# Side-chain swaps in a minibinder against RuvC

A methionine, flanked by an aspartate and a tyrosine, marks the site studied here on the crossover junction endodeoxyribonuclease RuvC from Candidatus Magasanikbacteria. All structures and outcomes below come from structure prediction rather than measurement, and real binding may differ.

Target sequence: MVILGIDPGFGRIGWGIIEGSGNDWAYVAHGCIETSAAHELSRRLFDLSEALDSIIDMYHPDLAAIESLFFNKNVTTGIQVAHARGVILLSCFKRKIEIVERTPSQVKQAVVGHGAATKDQIQKMIGLHLHLKTPITQDDAADAIAIALSAR

Starting binder, 78 residues: SPARRRVEREHPELLAYLRRHFPGVREALLDEIQDGEPVHVALVNAHYRVRQAEAPPEIKAEALRLILEAHDAERAAQ

Predicted complex (target, then binder):
């Protein structure tokens, strides 16, 4: 089973791919989709869609895990993230990819074993779950891999 | 970098095609690899850049095919 994890943001969207079954999971890839702040929202959403389609074409995920939107912070940032999430959900639906949503607390619980885990604890546990020889250093990519792991 | 030299040696058909039709994509691909991006991730970014480029569909299709072949070869070598 191939799982695509997505950490939605504004202008930068982390993604990660894991593959496996049962208790046996492996890292496949990670990266970040960046869109230009010089472009209008509609163009940025188009660029996101095209980048996501490229990832889907290369890895053929069976399942996409996306972090739930949370408005506990900046409302303007939350609205911008909601636009990106809409494109991601639509693209996955059009490609017949099952979608699951996870809260930040659910992701932390799944990866570390408690819902208040620190970023360092998450990154360490990712390495253990996936038998990594070298750490994932991009924060957005590490978060996306954690989201994918939560959907195992 | 050693990774850049290896890619230039192992994927000459891809890089020649990109030099001819997508020189900006070729440059970005090699710069990302030089900067330490895993080769298979840099190839995902190249795939996206070709999709976005304005070029005849048949020229884009061949570039995408070559990128996917290189990507599959890199994953198989892991």
């Amino acid at each position: 089973m191939v799982i695509l994890g997505i950490d939605p943001g504004f202008g930068r969207i982390g993604w990660g791919i894991i593959e496996g079954s049962g208790n046996d999971w492996a890292y496949v890839a990670h990266g970040c989709i960046e869109t230009s702040a010089a472009h209008e929202l509609s163009r940025r959403l188009f660029d996101l869609s095209e980048a996501l389609d490229s990832i889907i074409d290369m890895y053929h995920p069976d399942l996409a895990a996306i972090e739930s939107l949370f408005f506990n912070k900046n409302v303007t940032t939350g609205i911008q993230v909601a636009h990106a999430r809409g494109v991601i959900l639509l693209s996955c639906f059009k490609r017949k990819i099952e979608i699951v949503e996870r809260t930040p607390s659910q992701v932390k619980q799944a990866v570390v074993g408690h819902g208040a885990a620190t970023k360092d604890q998450i990154q360490k546990m990712i390495g253990l779950h996936l038998h990594l020889k070298t750490p994932i250093t991009q924060d957005d990519a590490a978060d996306a891999i954690a989201i994918a792991l939560s959907a195992r | 970098s050693p990774a850049r030299r290896r890619v230039e040696r192992e994927h000459p058909e891809l890089l020649a095609y990109l030099r001819r039709h997508f020189p900006g994509v070729r440059e970005a691909l090699l710069d990302e690899i030089q900067d330490g991006e895993p080769v298979h991730v840099a190839l995902v970014n190249a795939h996206y850049r070709v999709r976005q480029a304005e070029a005849p569909p048949e020229i884009k299709a061949e570039a995408l095919r070559l990128i996917l072949e290189a990507h599959d070869a890199e994953r198989a070598a892991q």

The methionine, Met58, lies on a target helix that also carries Asp47, Glu50, Asp53, Ser54, Asp57 and Tyr59. Neighboring strands contribute Trp15, Glu19 and Val28 to His30. The starting binder meets this surface with its helices 4 and 5. Every swap is made in the binder, and each mutant is built on and compared with the running best.

## 1. E10L

E10L is computed to be neutral, so the starting design remains the running best. Position 10, in binder helix 1, has no lasting contact with the target as either glutamate or leucine.

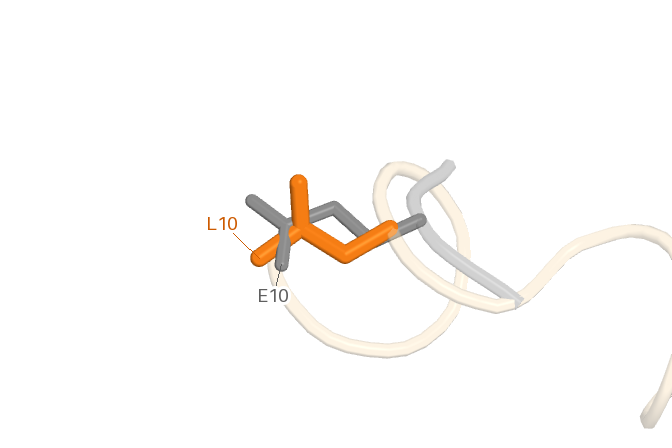
The E10L site, with no target residue near enough to draw; close-ups show the old side chain in gray, the new one in orange and target residues in blue. Only one of the repeated predictions is pictured each time, with dashes for its possible hydrogen bonds; the text follows the consensus of the predictions, so the two can differ.

## 2. H40D

The H40D swap is computed to be favorable and is carried forward. His40, in binder helix 4, rested against target Ala29, whereas Asp40 hydrogen-bonds to target Tyr59. A carboxylate is a good acceptor for a tyrosine hydroxyl, which may explain the gain.

Nearby, binder Val44 leaves target Trp15 and gains contact with Ser54 and Ile55. Binder Tyr48 reaches target Asp47, and binder Arg51 stops packing on target Ser54.

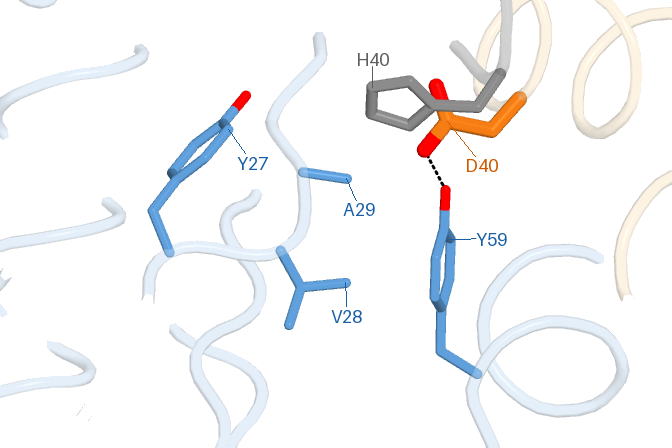
H40D with target Tyr27, Val28, Ala29 and Tyr59.

## 3. H71Y

H71Y is computed to be strongly unfavorable and is dropped. His71, in binder helix 5, lies against target Met58 and Tyr59 and hydrogen-bonds to both, using the backbone of Met58. With tyrosine, the model cannot place the binder reliably. The longer ring probably cannot reproduce the imidazole's bonding geometry in the same space.

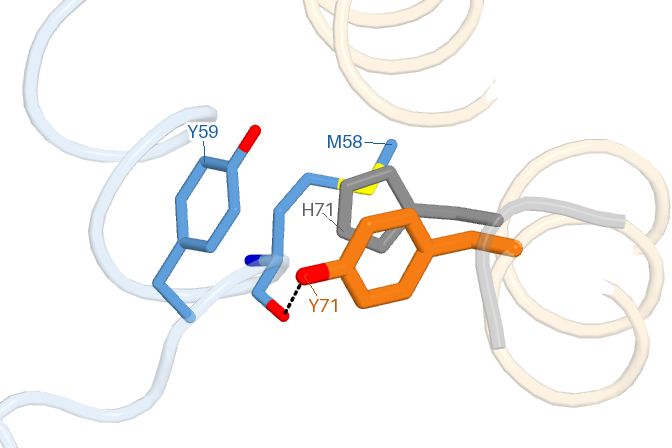
H71Y with target Met58 and Tyr59.

## 4. L43R

For L43R, the computed effect is strongly unfavorable, and the leucine stays. Leu43, in binder helix 4, only grazes target Met58, yet the mutant has no dependable docking arrangement. So slight a contact does not explain the loss. Arginine may disturb the binder's own hydrophobic packing.

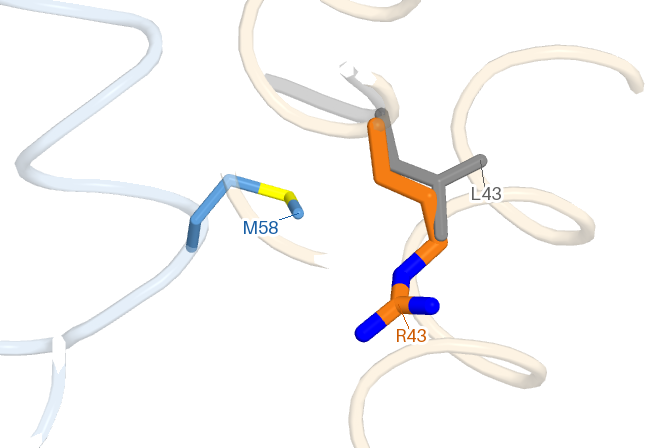
L43R with target Met58.

## 5. H47F+Y48F+R75Q

Together, H47F+Y48F+R75Q are computed to be strongly unfavorable and are discarded. In binder helix 4, His47 hydrogen-bonded to target Ser54 and packed against Ser54, Asp57 and Met58. Binder Tyr48 covered target Asp47, Glu50 and Ala51, with a backbone hydrogen bond to Ser54. In helix 5, Arg75 formed a salt bridge with target Glu19 and leaned on Tyr59.

The mutant's placement is uncertain. The phenylalanines remove side-chain hydrogen-bonding groups and the glutamine removes a charge, but the loss cannot be assigned to any one swap.

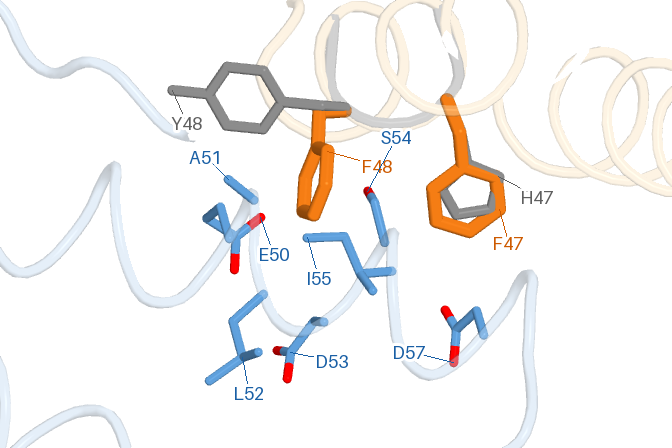
Y48F and H47F, with the mutant laid onto the earlier design's pose, beside target Glu50 through Ile55 and Asp57.

## 6. H47N

H47N is computed to make little difference, and the running best keeps histidine. Asn47 preserves the hydrogen bond to target Ser54 and the packing on Ser54 and Met58, though it no longer reaches Asp57. Binder Val44 adds a backbone hydrogen bond to target Ser54. A compact polar group appears sufficient here, with or without a ring.

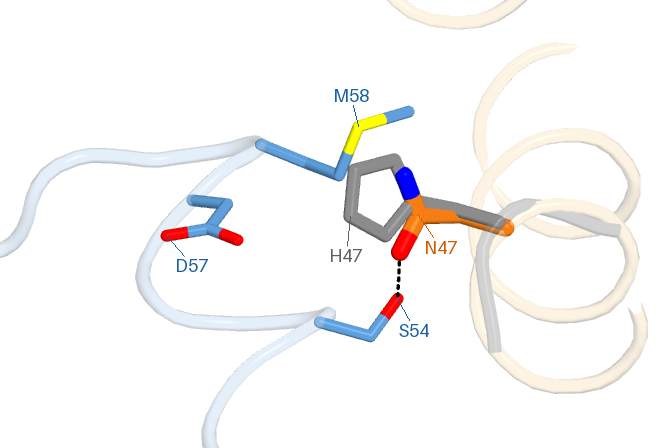
H47N with target Ser54, Asp57 and Met58.

## 7. L68E

L68E is computed to be strongly favorable and joins H40D in the running best. Leu68, in binder helix 5, packed against target Asp57 and Met58. Glu68 still touches Met58 but brings a negative charge close to Asp57, and binder Tyr48 loses its contact with target Asp47.

These contacts do not explain the gain, since like charges normally repel. One possibility is that a partly exposed position suits glutamate, whose methylene groups can still rest on the methionine.

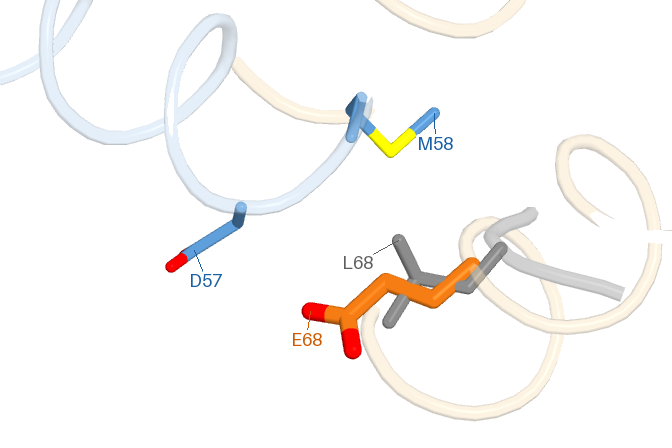
L68E with target Asp57 and Met58.

## 8. R75K

Although it conserves charge, R75K is computed to be strongly unfavorable and is not kept. Lys75 retains the salt bridge to target Glu19 but lacks the packing that Arg75 made on target Val28 and Tyr59. Charge alone therefore seems insufficient, and arginine's reach and flat guanidinium group may matter.

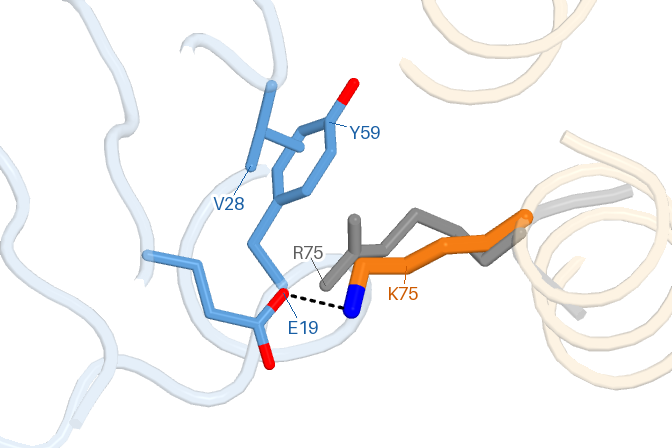
R75K with target Glu19, Val28 and Tyr59.

## 9. D72R

With D72R, the mutant is computed to be favorable and becomes the running best. Neither aspartate nor arginine at this position in binder helix 5 touches the target consistently, so direct contacts offer no explanation. The charge reversal might complement the acidic target surface from a distance, or stabilize the helix one turn from binder Glu68.

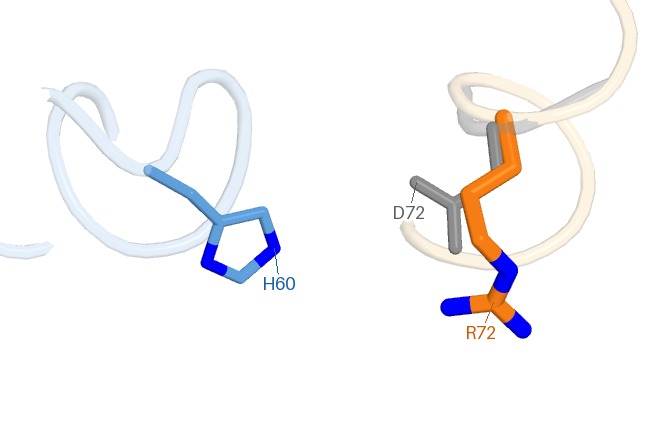
D72R with target His60.

## 10. A3P

A3P is computed to be neutral and is left out. Position 3 has no persistent target contact before or after the swap. It lies at the start of binder helix 1, where proline is generally tolerated.

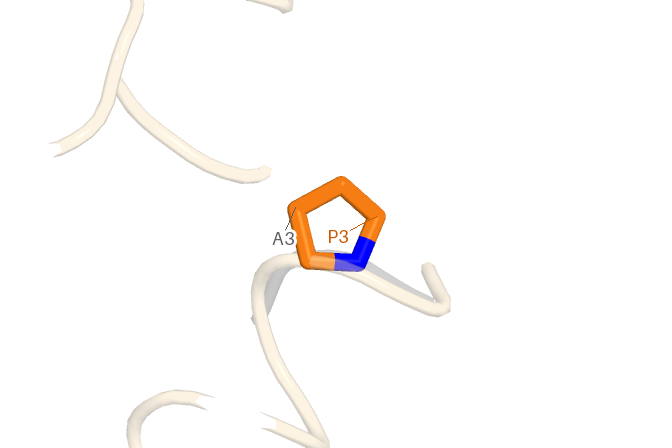
The A3P site, with no target residue near enough to draw.

## 11. E10L

On the updated running best, E10L is again computed to have little effect, and it is not adopted. Position 10 of the binder remains clear of the target. Binder Glu68 picks up the packing on target Met58 that it has shown before, with no appreciable benefit.

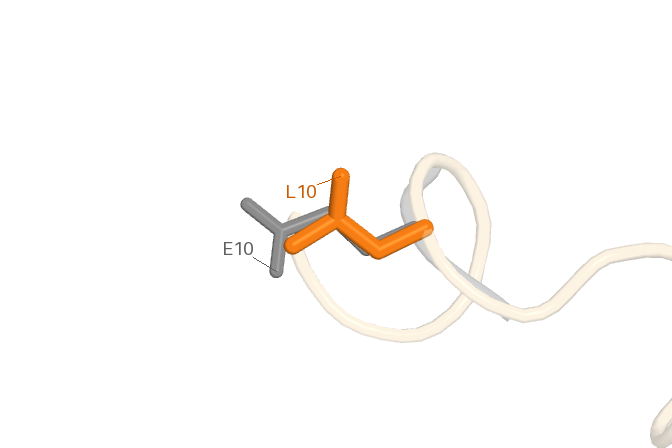
The E10L site, with no target residue within drawing range.

## 12. E69R

The computed effect of E69R is negligible, leaving the running best unchanged. Neither side chain at this position in binder helix 5 engages the target steadily. The comparison with D72R suggests that added positive charge does not help at every position.

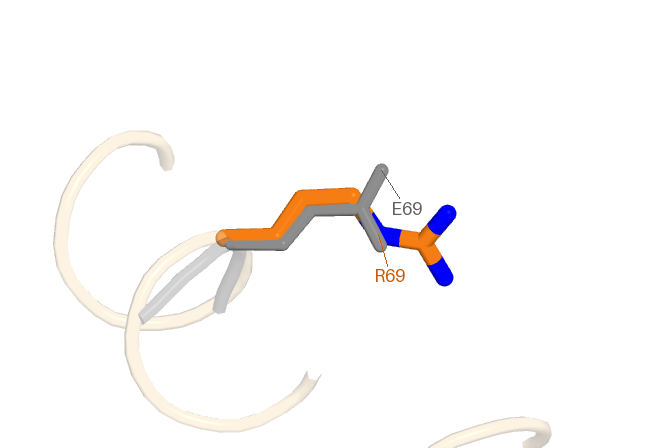
The E69R site, with no target residue close enough to show.

## 13. D40T+V44A+Q52T

D40T+V44A+Q52T is computed to be strongly unfavorable and is set aside. All three positions lie in binder helix 4. Asp40 hydrogen-bonded to target Tyr59, and Val44 nestled among target Ser54, Ile55, Met58 and Tyr59. Binder Gln52 hydrogen-bonded to target Asp47 and lay against Glu50.

No trustworthy complex emerges for the mutant. Alanine would fill less of the hydrophobic patch, and the threonines may miss the polar partners, but these effects cannot be separated.

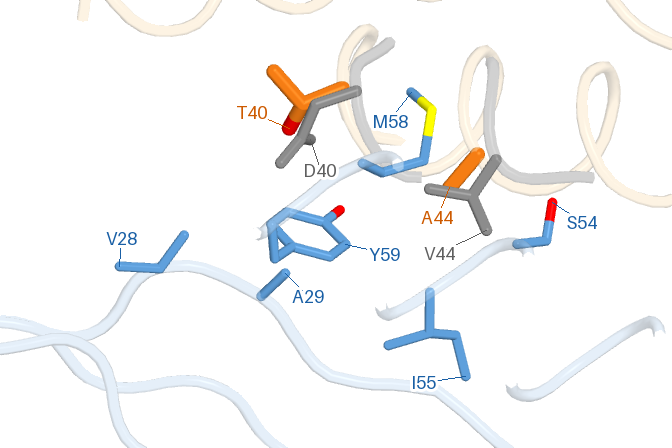
V44A and D40T with target Val28, Ala29, Ser54, Ile55, Met58 and Tyr59.

## 14. Q52Y

The single swap Q52Y is computed to be strongly unfavorable, so glutamine is retained. Tyr52 packs on target Asp47 but loses the hydrogen bond to it and the contact with Glu50. Farther off, binder Val44 parts from target Ser54, and binder Ile67 from target Met58. A rigid ring seems to fit this acidic end of the site less well than a flexible amide.

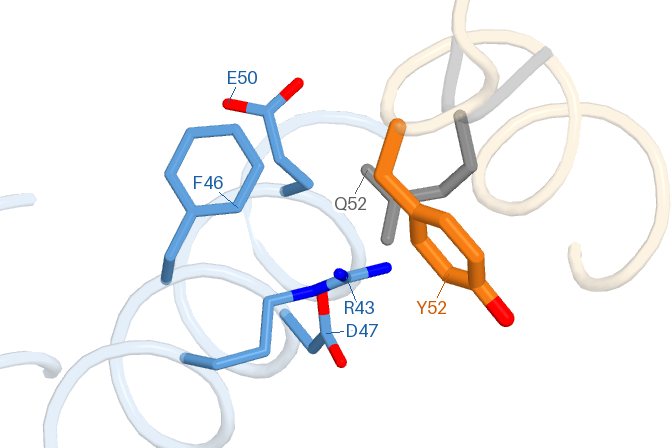
Q52Y with target Arg43, Phe46, Asp47 and Glu50.

## 15. Y48L+R51H+Q52L

The combination Y48L+R51H+Q52L is computed to be strongly unfavorable and goes no further. Binder Arg51 had formed salt bridges with target Glu50, Asp53 and Asp57, while its neighbors Tyr48 and Gln52 also engaged that helix.

The mutant docks elsewhere. Its Leu48 meets target Ile79 and Ala82, its His51 meets target Leu69 and Phe71, and its Leu52 also meets Phe71. Less charged and more hydrophobic, this binder face plausibly no longer matches the acidic site, though no swap can be singled out.

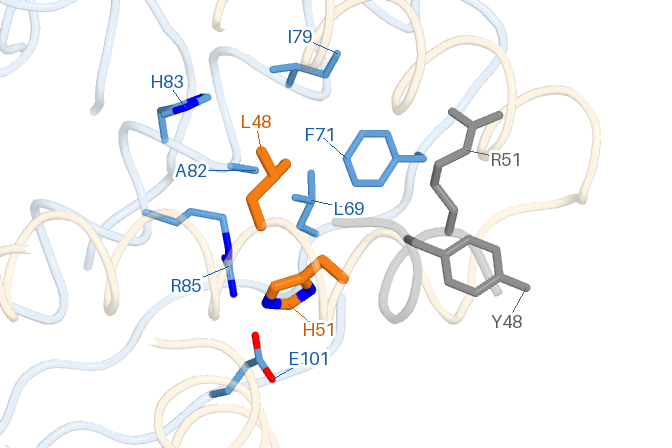
R51H and Y48L, with the old binder laid onto the new pose, beside target Leu69, Phe71, Ile79, Ala82, His83, Arg85 and Glu101.

## 16. Y48A+I59V+L64K

Y48A+I59V+L64K is computed to be favorable, and all three swaps are kept. Binder Ala48 gives up the tyrosine's packing on target Glu50 but retains the contact with Ala51 and the backbone hydrogen bond to Ser54. Positions 59 and 64, in binder helix 5, have no regular target contact before or after.

Binder Arg51 now packs on target Glu50 and Asp53 and hydrogen-bonds to the Glu50 backbone. Meanwhile, binder Val44 loses contact with target Ser54, binder Ile67 loses target Met58, and binder Gln52 loses a hydrogen bond to target Asp47. Removing the ring may give Arg51 room to settle, but the gain belongs to the set as a whole.

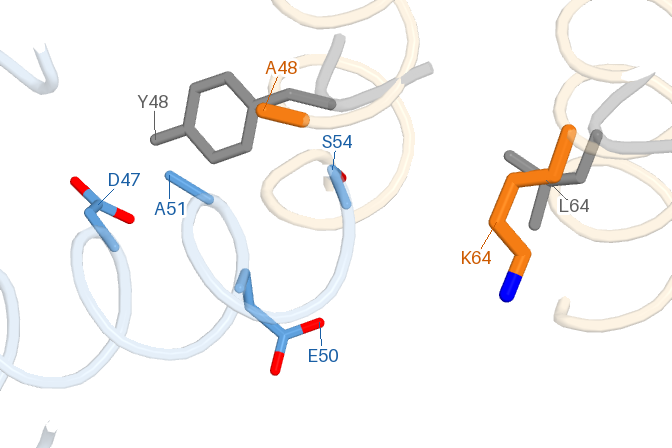
Y48A and L64K with target Asp47, Glu50, Ala51 and Ser54.

## The final design

The best design overall carries H40D+Y48A+I59V+L64K+L68E+D72R. It is computed to be strongly favorable relative to the start, and its interface is predicted with confidence.

Final sequence: SPARRRVEREHPELLAYLRRHFPGVREALLDEIQDGEPVDVALVNAHARVRQAEAPPEVKAEAKRLIEEAHRAERAAQ

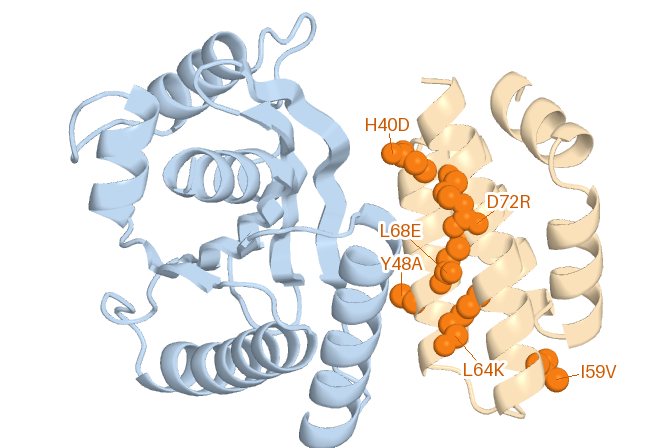
The final complex, with the target in pale blue, the binder in pale orange and side chains that differ from the start as orange spheres.

## What the target wants

The predictions favor a small hydrophobic center bordered by well-placed polar groups. Binder Val44 supplies that center against target Ile55, Met58 and Tyr59, with binder Val41 on target Trp15. Target Tyr59 is best served by hydrogen bonds from binder Asp40 and His71, and target Ser54 by histidine or asparagine at binder position 47.

Along the acidic stretch, the favored designs keep binder Arg51 against target Glu50, Asp53 and Asp57, and binder Gln52 bonded to target Asp47, through that residue's backbone in the final model. Alanine suffices at binder position 48, at least alongside I59V and L64K. Target Glu19 is better matched by arginine than lysine at binder position 75. Glutamate at binder position 68 and arginine at 72 are also favored, for reasons the contacts leave open.

The predictions argue against tyrosine at binder positions 52 or 71, arginine at 43, and replacing several polar interface residues at once. The swaps tried in binder helix 1 make little computed difference.